Side-chain swaps in a minibinder against ParE

The target is plasmid stabilization system protein ParE, from Gammaproteobacteria.

Target sequence: MHGKHSIKFVPRLKMTKQILFTPSAEKDLILAKNFYAKVDPMLGEYCADSLMLDIERLRFFAGVHAKVFGQYRMIARTFPFSIYYQLPNENDILIVAVLDSRINPKTMAQRLG

Starting binder: LSEKQREFLRMQEELEEIAAAGLSKAAEDFLQYLATVKNIVLRIKDGKAPEINYRMLEVIKRRIKKEFGVDLNAFSFEELVEIFEADQ

All structures and binding effects here come from computation, not from measurement.

The first mutant combines Q12E, A35S and V59D, and predicted binding drops far below that of the starting design, with no credible complex. The binder's Ala35 originally rests against target Pro80, while Gln12 grazes target Arg102 and Val59 grazes target Val39 and Asp40. Putting an aspartate beside Asp40 could cause repulsion, but any of the swaps may be responsible.

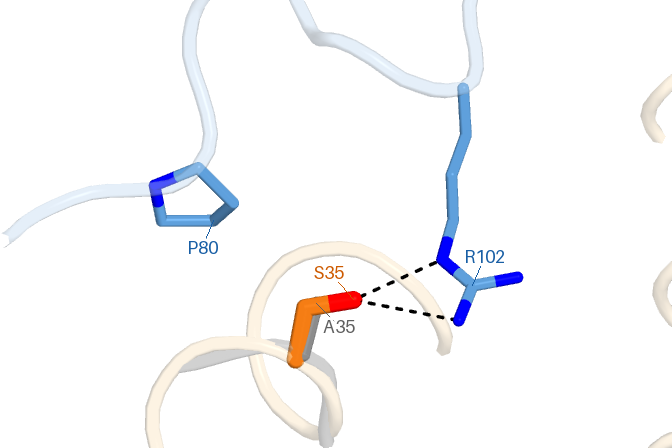
A35S near target Pro80 and Arg102, with the old side chain in gray, the new one in orange and target residues in blue. The close-ups each come from a single predicted structure, whose polar contacts are dashed; the text follows the consensus of the predictions, so the two can differ.

With R43H, affinity is expected to stay about the same. Arg43, on the binder's second helix, hydrogen bonds to target Thr78. Histidine instead bonds to the backbone of target Arg77 and leans against Arg77 and Thr78. That looks like an even trade along this loop, and the starting design remains the current lead.

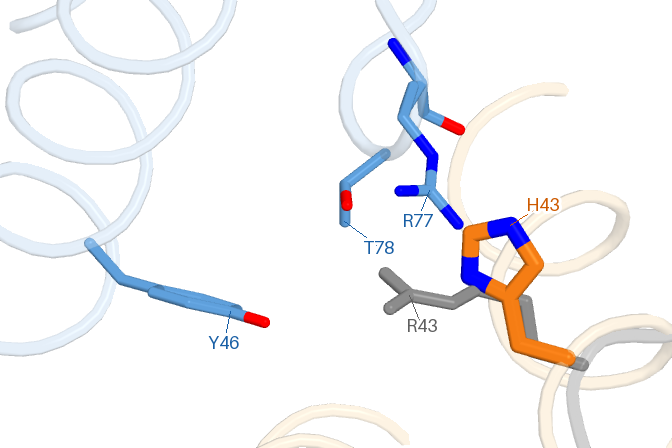
R43H with target Tyr46, Arg77 and Thr78.

The predicted affinity conferred by Q32L far exceeds that of the current lead. Gln32, also on the binder's second helix, touches target Phe35 and hydrogen bonds to Tyr36. Leucine gives up that bond, keeps Phe35 and reaches target Phe81. A hydrocarbon side chain probably suits these aromatic neighbors better than an amide, which is costly to strip of water. Q32L is carried forward.

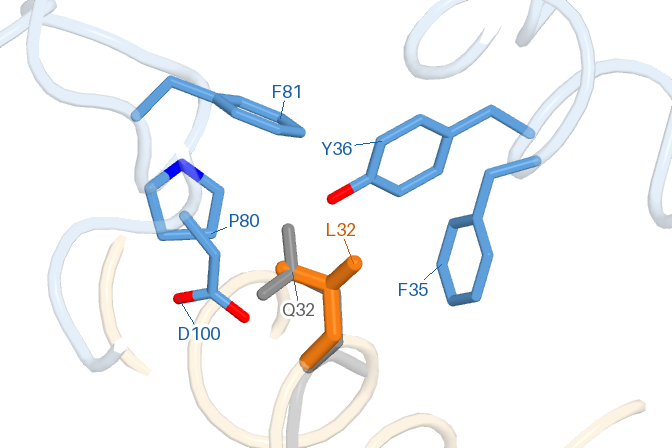
Q32L among target Phe35, Tyr36, Pro80, Phe81 and Asp100.

In terms of modelled binding, I52R makes the binder inferior to the current lead. Ile52, on the binder's third helix, lies against target Tyr46. Arginine still touches that ring, but the binder's Arg55 loses contact with target Met42. Two positive charges about a helical turn apart may be pushing each other out of place.

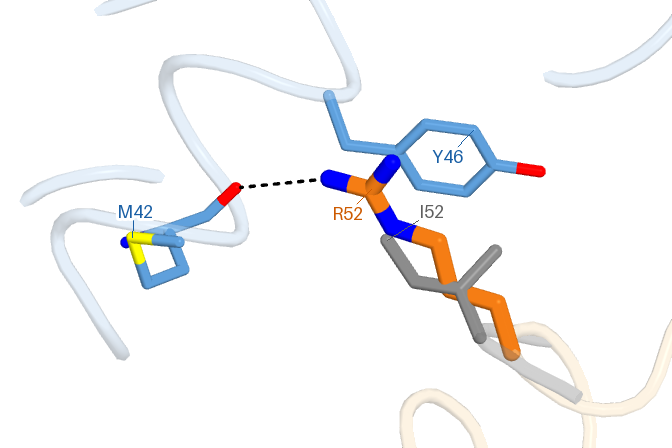
I52R beside target Met42 and Tyr46.

What happens with E16D, T36F and R55V is that predicted binding goes down sharply. The shorter Asp16 loses the salt bridge to target Arg102, and Val55 no longer reaches target Met42. The binder's Phe36 touches target Tyr36, Leu43 and Phe79 but cannot make threonine's hydrogen bond to Tyr36. The binder also shifts, pulling its Leu32, Met56 and Ile60 away from target Phe81, Phe79 and Leu43, respectively. A bulky ring wedged into the interface could explain this, though T36F is not tested alone.

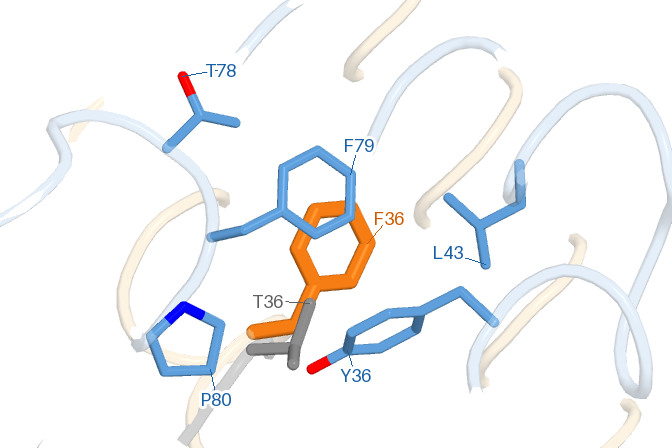
T36F with target Tyr36, Leu43, Thr78, Phe79 and Pro80.

Given E16A, D29F and M56V together, affinity is expected to fall steeply, and no reliable bound structure emerges. In the current lead, Glu16 pairs with target Arg102, Asp29 touches target Phe35, and Met56 reaches target Leu43, Tyr46 and Phe79. Valine may be too short for that hydrophobic patch, and it favors helices less than methionine does, but its effect cannot be separated from the others.

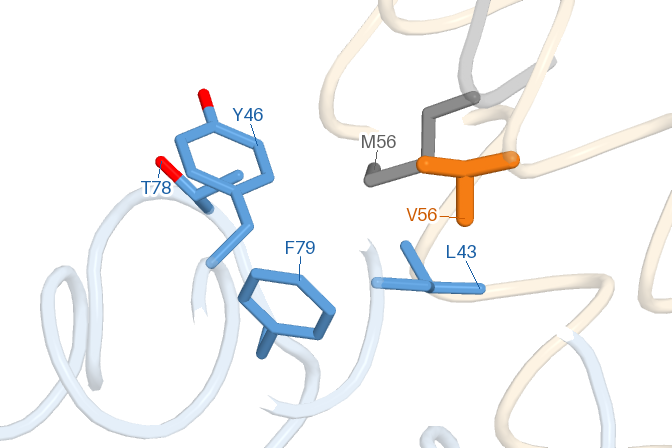
M56V laid onto the earlier design's pose, with target Leu43, Tyr46, Thr78 and Phe79.

The computed affinity of the N39I and I52R mutant trails the current lead's by a wide margin, and its placement on ParE is uncertain. Isoleucine cannot replace the hydrogen bond from the binder's Asn39 to the backbone of target Thr78. Since I52R alone, next to target Tyr46, does less harm, losing that bond plausibly adds to the damage.

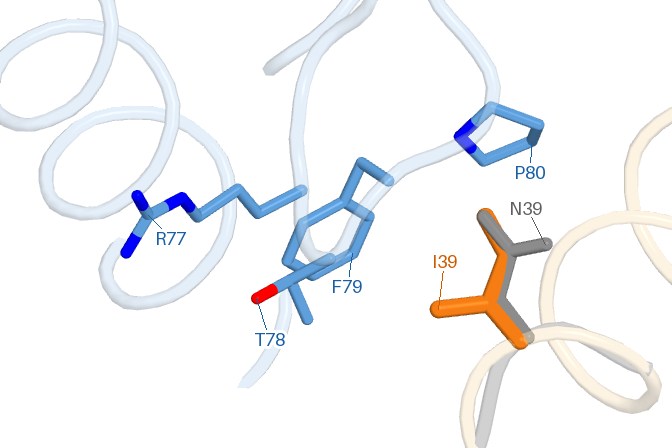
N39I laid onto the earlier design's pose, with target Arg77, Thr78, Phe79 and Pro80.

For binding ParE, E16R, R43K and M56F are predicted to leave the binder on par with the current lead. Arg16 replaces the salt bridge with a like charge near target Arg102, Lys43 preserves the hydrogen bond to target Thr78, and Phe56 keeps target Leu43 and Tyr46 while trading Phe79 for Met42. Either the salt bridge matters little or the other swaps offset its loss. None is kept.

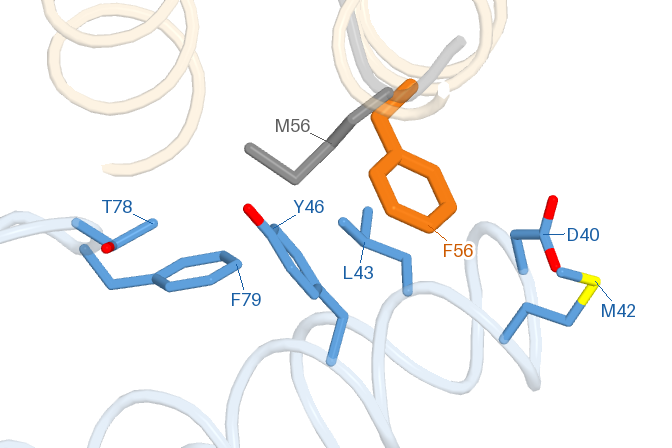
M56F among target Asp40, Met42, Leu43, Tyr46, Thr78 and Phe79.

With Y33M, modelled binding stays put. The binder's Tyr33, on the second helix, covers target Phe35 and Val39, whereas methionine reaches only Phe35. The Val39 contact seems dispensable here, but with nothing gained, tyrosine stays.

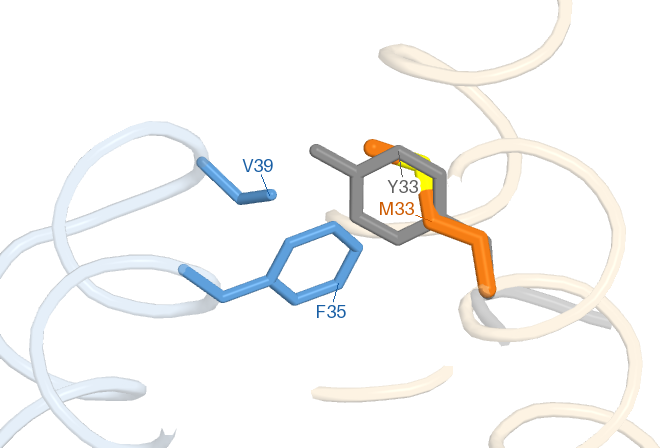
Y33M beside target Phe35 and Val39.

After M56Y, affinity is predicted to be roughly unchanged. Tyrosine lies against target Met42, Leu43 and Tyr46 and hydrogen bonds to the backbone of Met42 and Leu43. However, methionine's contact with target Phe79 is gone, and the binder's Arg55 leaves Met42. The gains and losses may cancel, so the current lead keeps Met56.

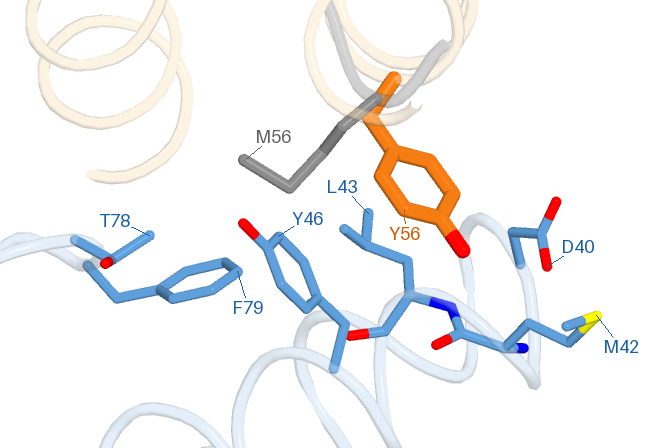
M56Y among target Asp40, Met42, Leu43, Tyr46, Thr78 and Phe79.

The affinity predicted for D29E, T36V and N39A falls far short of the current lead's, with no convincing docked arrangement. D29E lengthens a side chain next to target Phe35. Valine resembles the binder's Thr36 in size but lacks the hydroxyl that bonds to target Tyr36, and alanine removes Asn39's bond to the target's Thr78 backbone. Losing these polar anchors is a reasonable explanation, though neither is isolated.

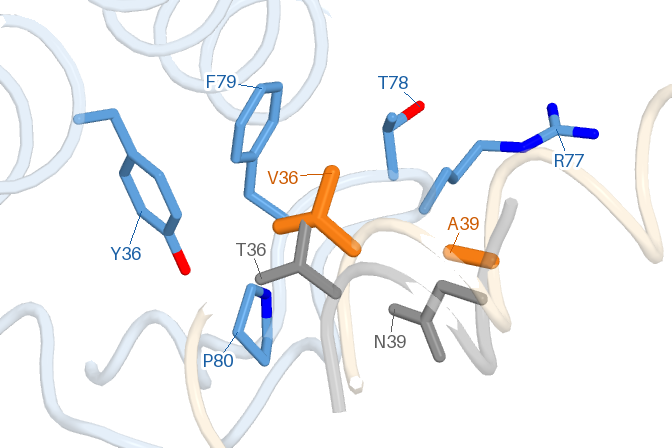
T36V and N39A with target Tyr36, Arg77, Thr78, Phe79 and Pro80.

In terms of predicted binding, I40F with L42Q makes the binder superior to the current lead. Neither of the original second-helix residues holds a lasting contact with ParE. Gln42 still has none, but Phe40 reaches target Leu43, Tyr46, Thr78 and Phe79. Around it, the binder's Met56 moves from target Phe79 to Met42, which Arg55 vacates, while Arg43 settles against target Thr78 and Val59 meets target Asp40. The ring probably fills space that isoleucine left open, although a contribution from L42Q cannot be excluded. Both swaps are carried forward.

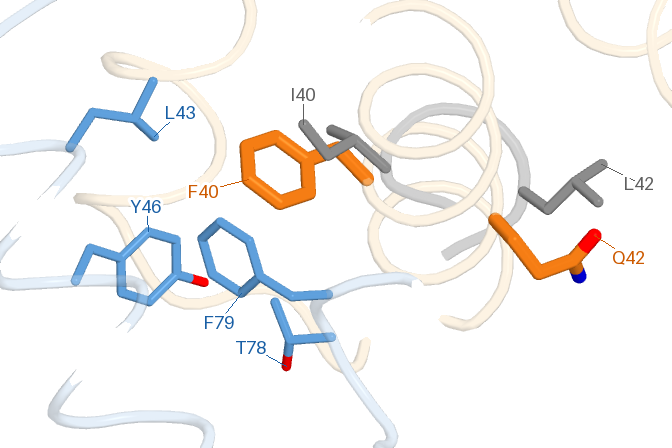
I40F and L42Q with target Leu43, Tyr46, Thr78 and Phe79.

What R43P does to computed binding is send it far down, leaving no trustworthy complex. The binder's Arg43 both touches and hydrogen bonds to target Thr78. Histidine and lysine are tolerated here, so arginine itself is not required. Proline offers no side-chain hydrogen bond and lacks the backbone NH that a helix relies on, so it probably distorts this part of the second helix.

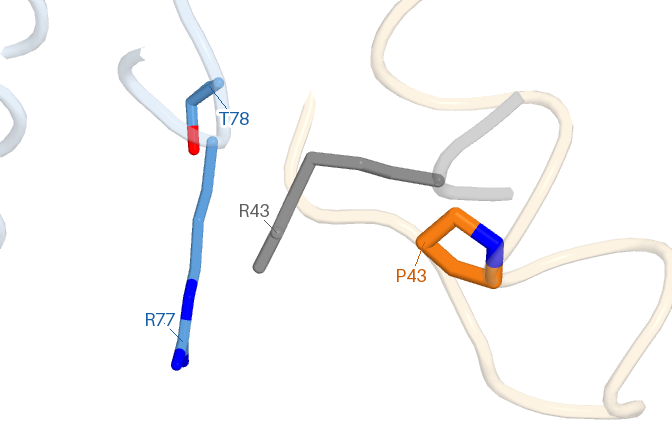
R43P laid onto the earlier design's pose, with target Arg77 and Thr78.

With N53E, M56L and R63Y, all on the third helix, affinity is expected to increase. Glu53 keeps asparagine's hydrogen bond and contact with target Tyr46, and Leu56 keeps methionine's contacts with target Met42, Leu43 and Tyr46. Tyr63 stays on target Val39 and lies along Lys38 instead of bonding to its backbone. Elsewhere, the binder's Tyr33 gains a bond to the backbone of target Phe35 and a contact with Tyr36, while its Glu16 loses the salt bridge to target Arg102. The fit may be snugger overall, but no single swap can take the credit. All three join the current lead.

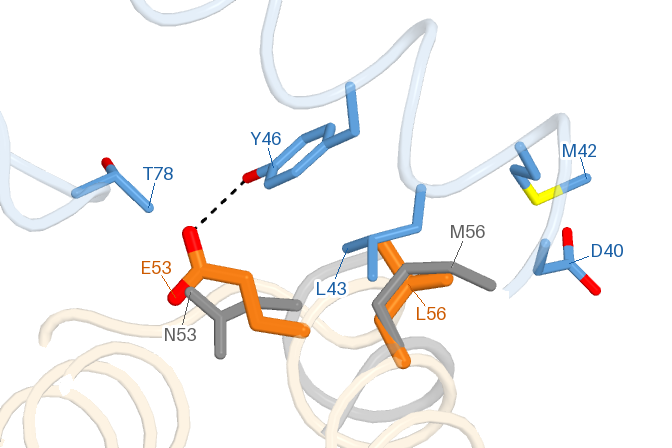
M56L and N53E with target Asp40, Met42, Leu43, Tyr46 and Thr78.

The modelled affinity conferred by L56D lags far behind the current lead's, and the binder cannot be placed reliably. Its Leu56 sits among target Met42, Leu43 and Tyr46. Aspartate would bury a charge against these largely nonpolar side chains, which probably costs too much.

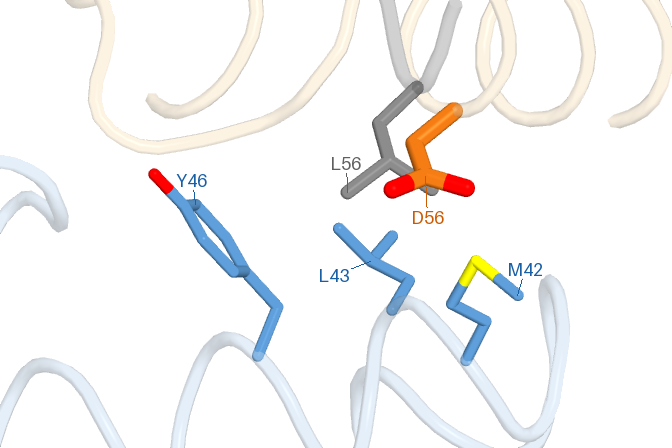
L56D laid onto the earlier design's pose, with target Met42, Leu43 and Tyr46.

As far as predicted binding goes, D29E leaves the binder level with the current lead. Glutamate retains the contact with target Phe35 and adds a salt bridge to target Lys38. Such pairs often yield little when water competes for them, which may apply here. The swap is not kept, but it points suspicion toward T36V and N39A in the earlier triple mutant.

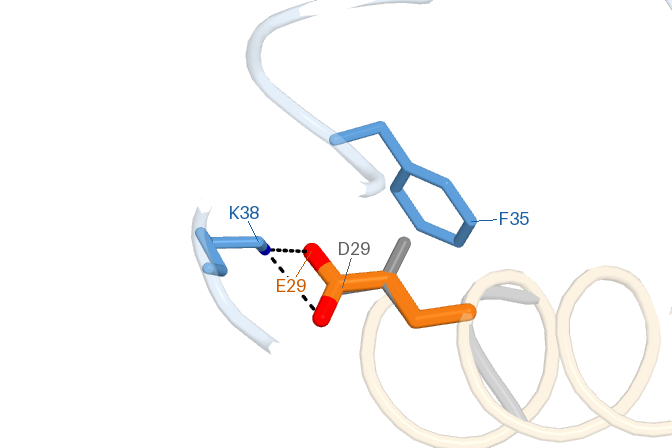
D29E beside target Phe35 and Lys38.

What happens with L56W is that computed binding holds steady. Tryptophan keeps target Met42, Leu43 and Tyr46 and extends to Asp40. Meanwhile, the binder's Phe40, Ile52 and Val59 lose target Tyr46, Met42 and Asp40, respectively. The large ring appears to take over surface its neighbors already covered, and leucine stays.

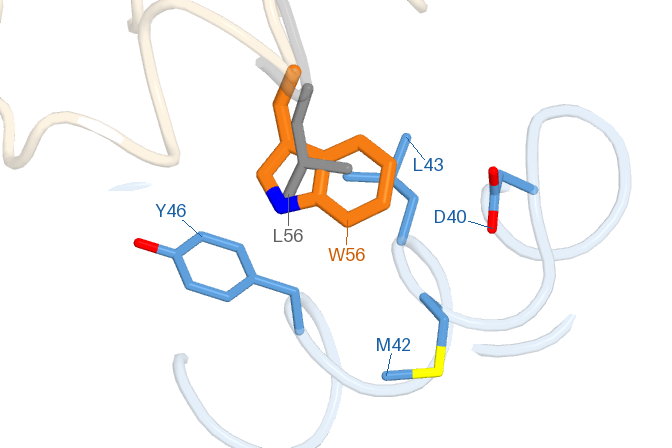
L56W among target Asp40, Met42, Leu43 and Tyr46.

If E28M and E53R are made together, affinity is predicted to decrease greatly, with no dependable binding mode. The binder's Glu28 only brushes target Arg102, whereas Glu53 lies against target Tyr46 and hydrogen bonds to it. Arginine could disrupt that arrangement, and both swaps make the binder less negative, but the contacts do not settle the cause.

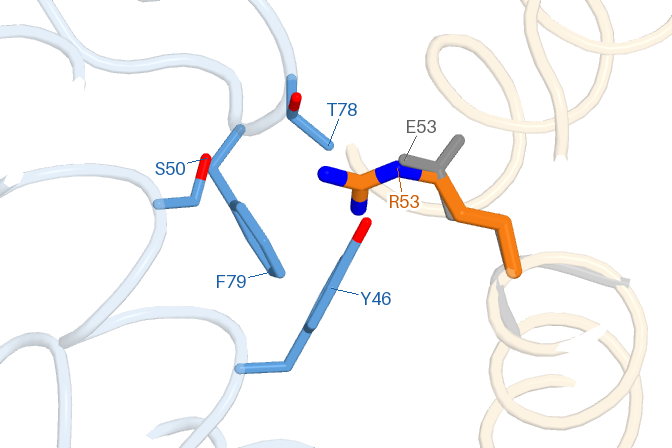
E53R laid onto the earlier design's pose, with target Tyr46, Ser50, Thr78 and Phe79.

The predicted affinity conferred by Y33I about equals that of the current lead. Isoleucine still touches target Phe35 but loses tyrosine's bond to that backbone and its contacts with target Tyr36 and Val39. The binder's Leu32 regains target Phe81, while Tyr63 slips off target Lys38. As with methionine, covering Phe35 seems to be enough. The swap is not adopted.

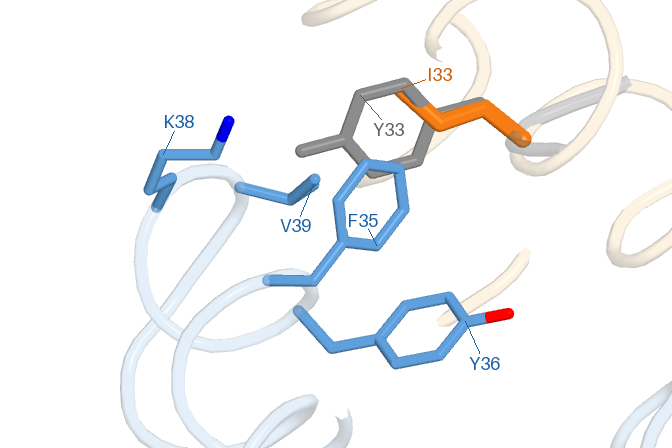
Y33I with target Phe35, Tyr36, Lys38 and Val39.

The best design overall carries Q32L, I40F, L42Q, N53E, M56L and R63Y. It is predicted to bind far better than the starting design, and its interface is modelled with confidence.

Final binder: LSEKQREFLRMQEELEEIAAAGLSKAAEDFLLYLATVKNFVQRIKDGKAPEIEYRLLEVIKRYIKKEFGVDLNAFSFEELVEIFEADQ

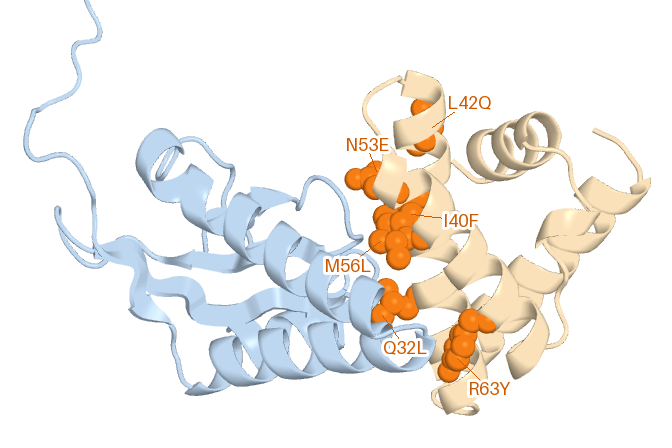
The whole final complex, with the target in pale blue, the binder in pale orange and side chains that differ from the start as orange spheres.

The predictions favor a binder whose second and third helices cover ParE's aromatic and aliphatic surface with hydrophobic side chains. Leucine at binder position 32, against target Phe35, is the clearest single gain. Phenylalanine at 40, introduced together with Gln42, spans target Leu43, Tyr46, Thr78 and Phe79. Position 56 suits a medium or large, mostly nonpolar residue facing target Met42, Leu43 and Tyr46, with no evident advantage for aromatics. Isoleucine is preferred to arginine at 52, while 33 accepts tyrosine, methionine or isoleucine against target Phe35.

They also favor keeping the binder's Thr36 bonded to target Tyr36, its Asn39 bonded to the backbone of target Thr78, a hydrogen-bonding partner for target Tyr46 at 53, and Tyr63 along target Lys38 and Val39, although this evidence comes from combined swaps. Binder position 43 accepts arginine, lysine or histidine near target Thr78, and salt bridges to target Lys38 and Arg102 appear optional. The clearest things to avoid are aspartate at 56 and proline at 43, followed, less certainly, by a bulky ring at 36 or removal of the polar groups at 36 and 39.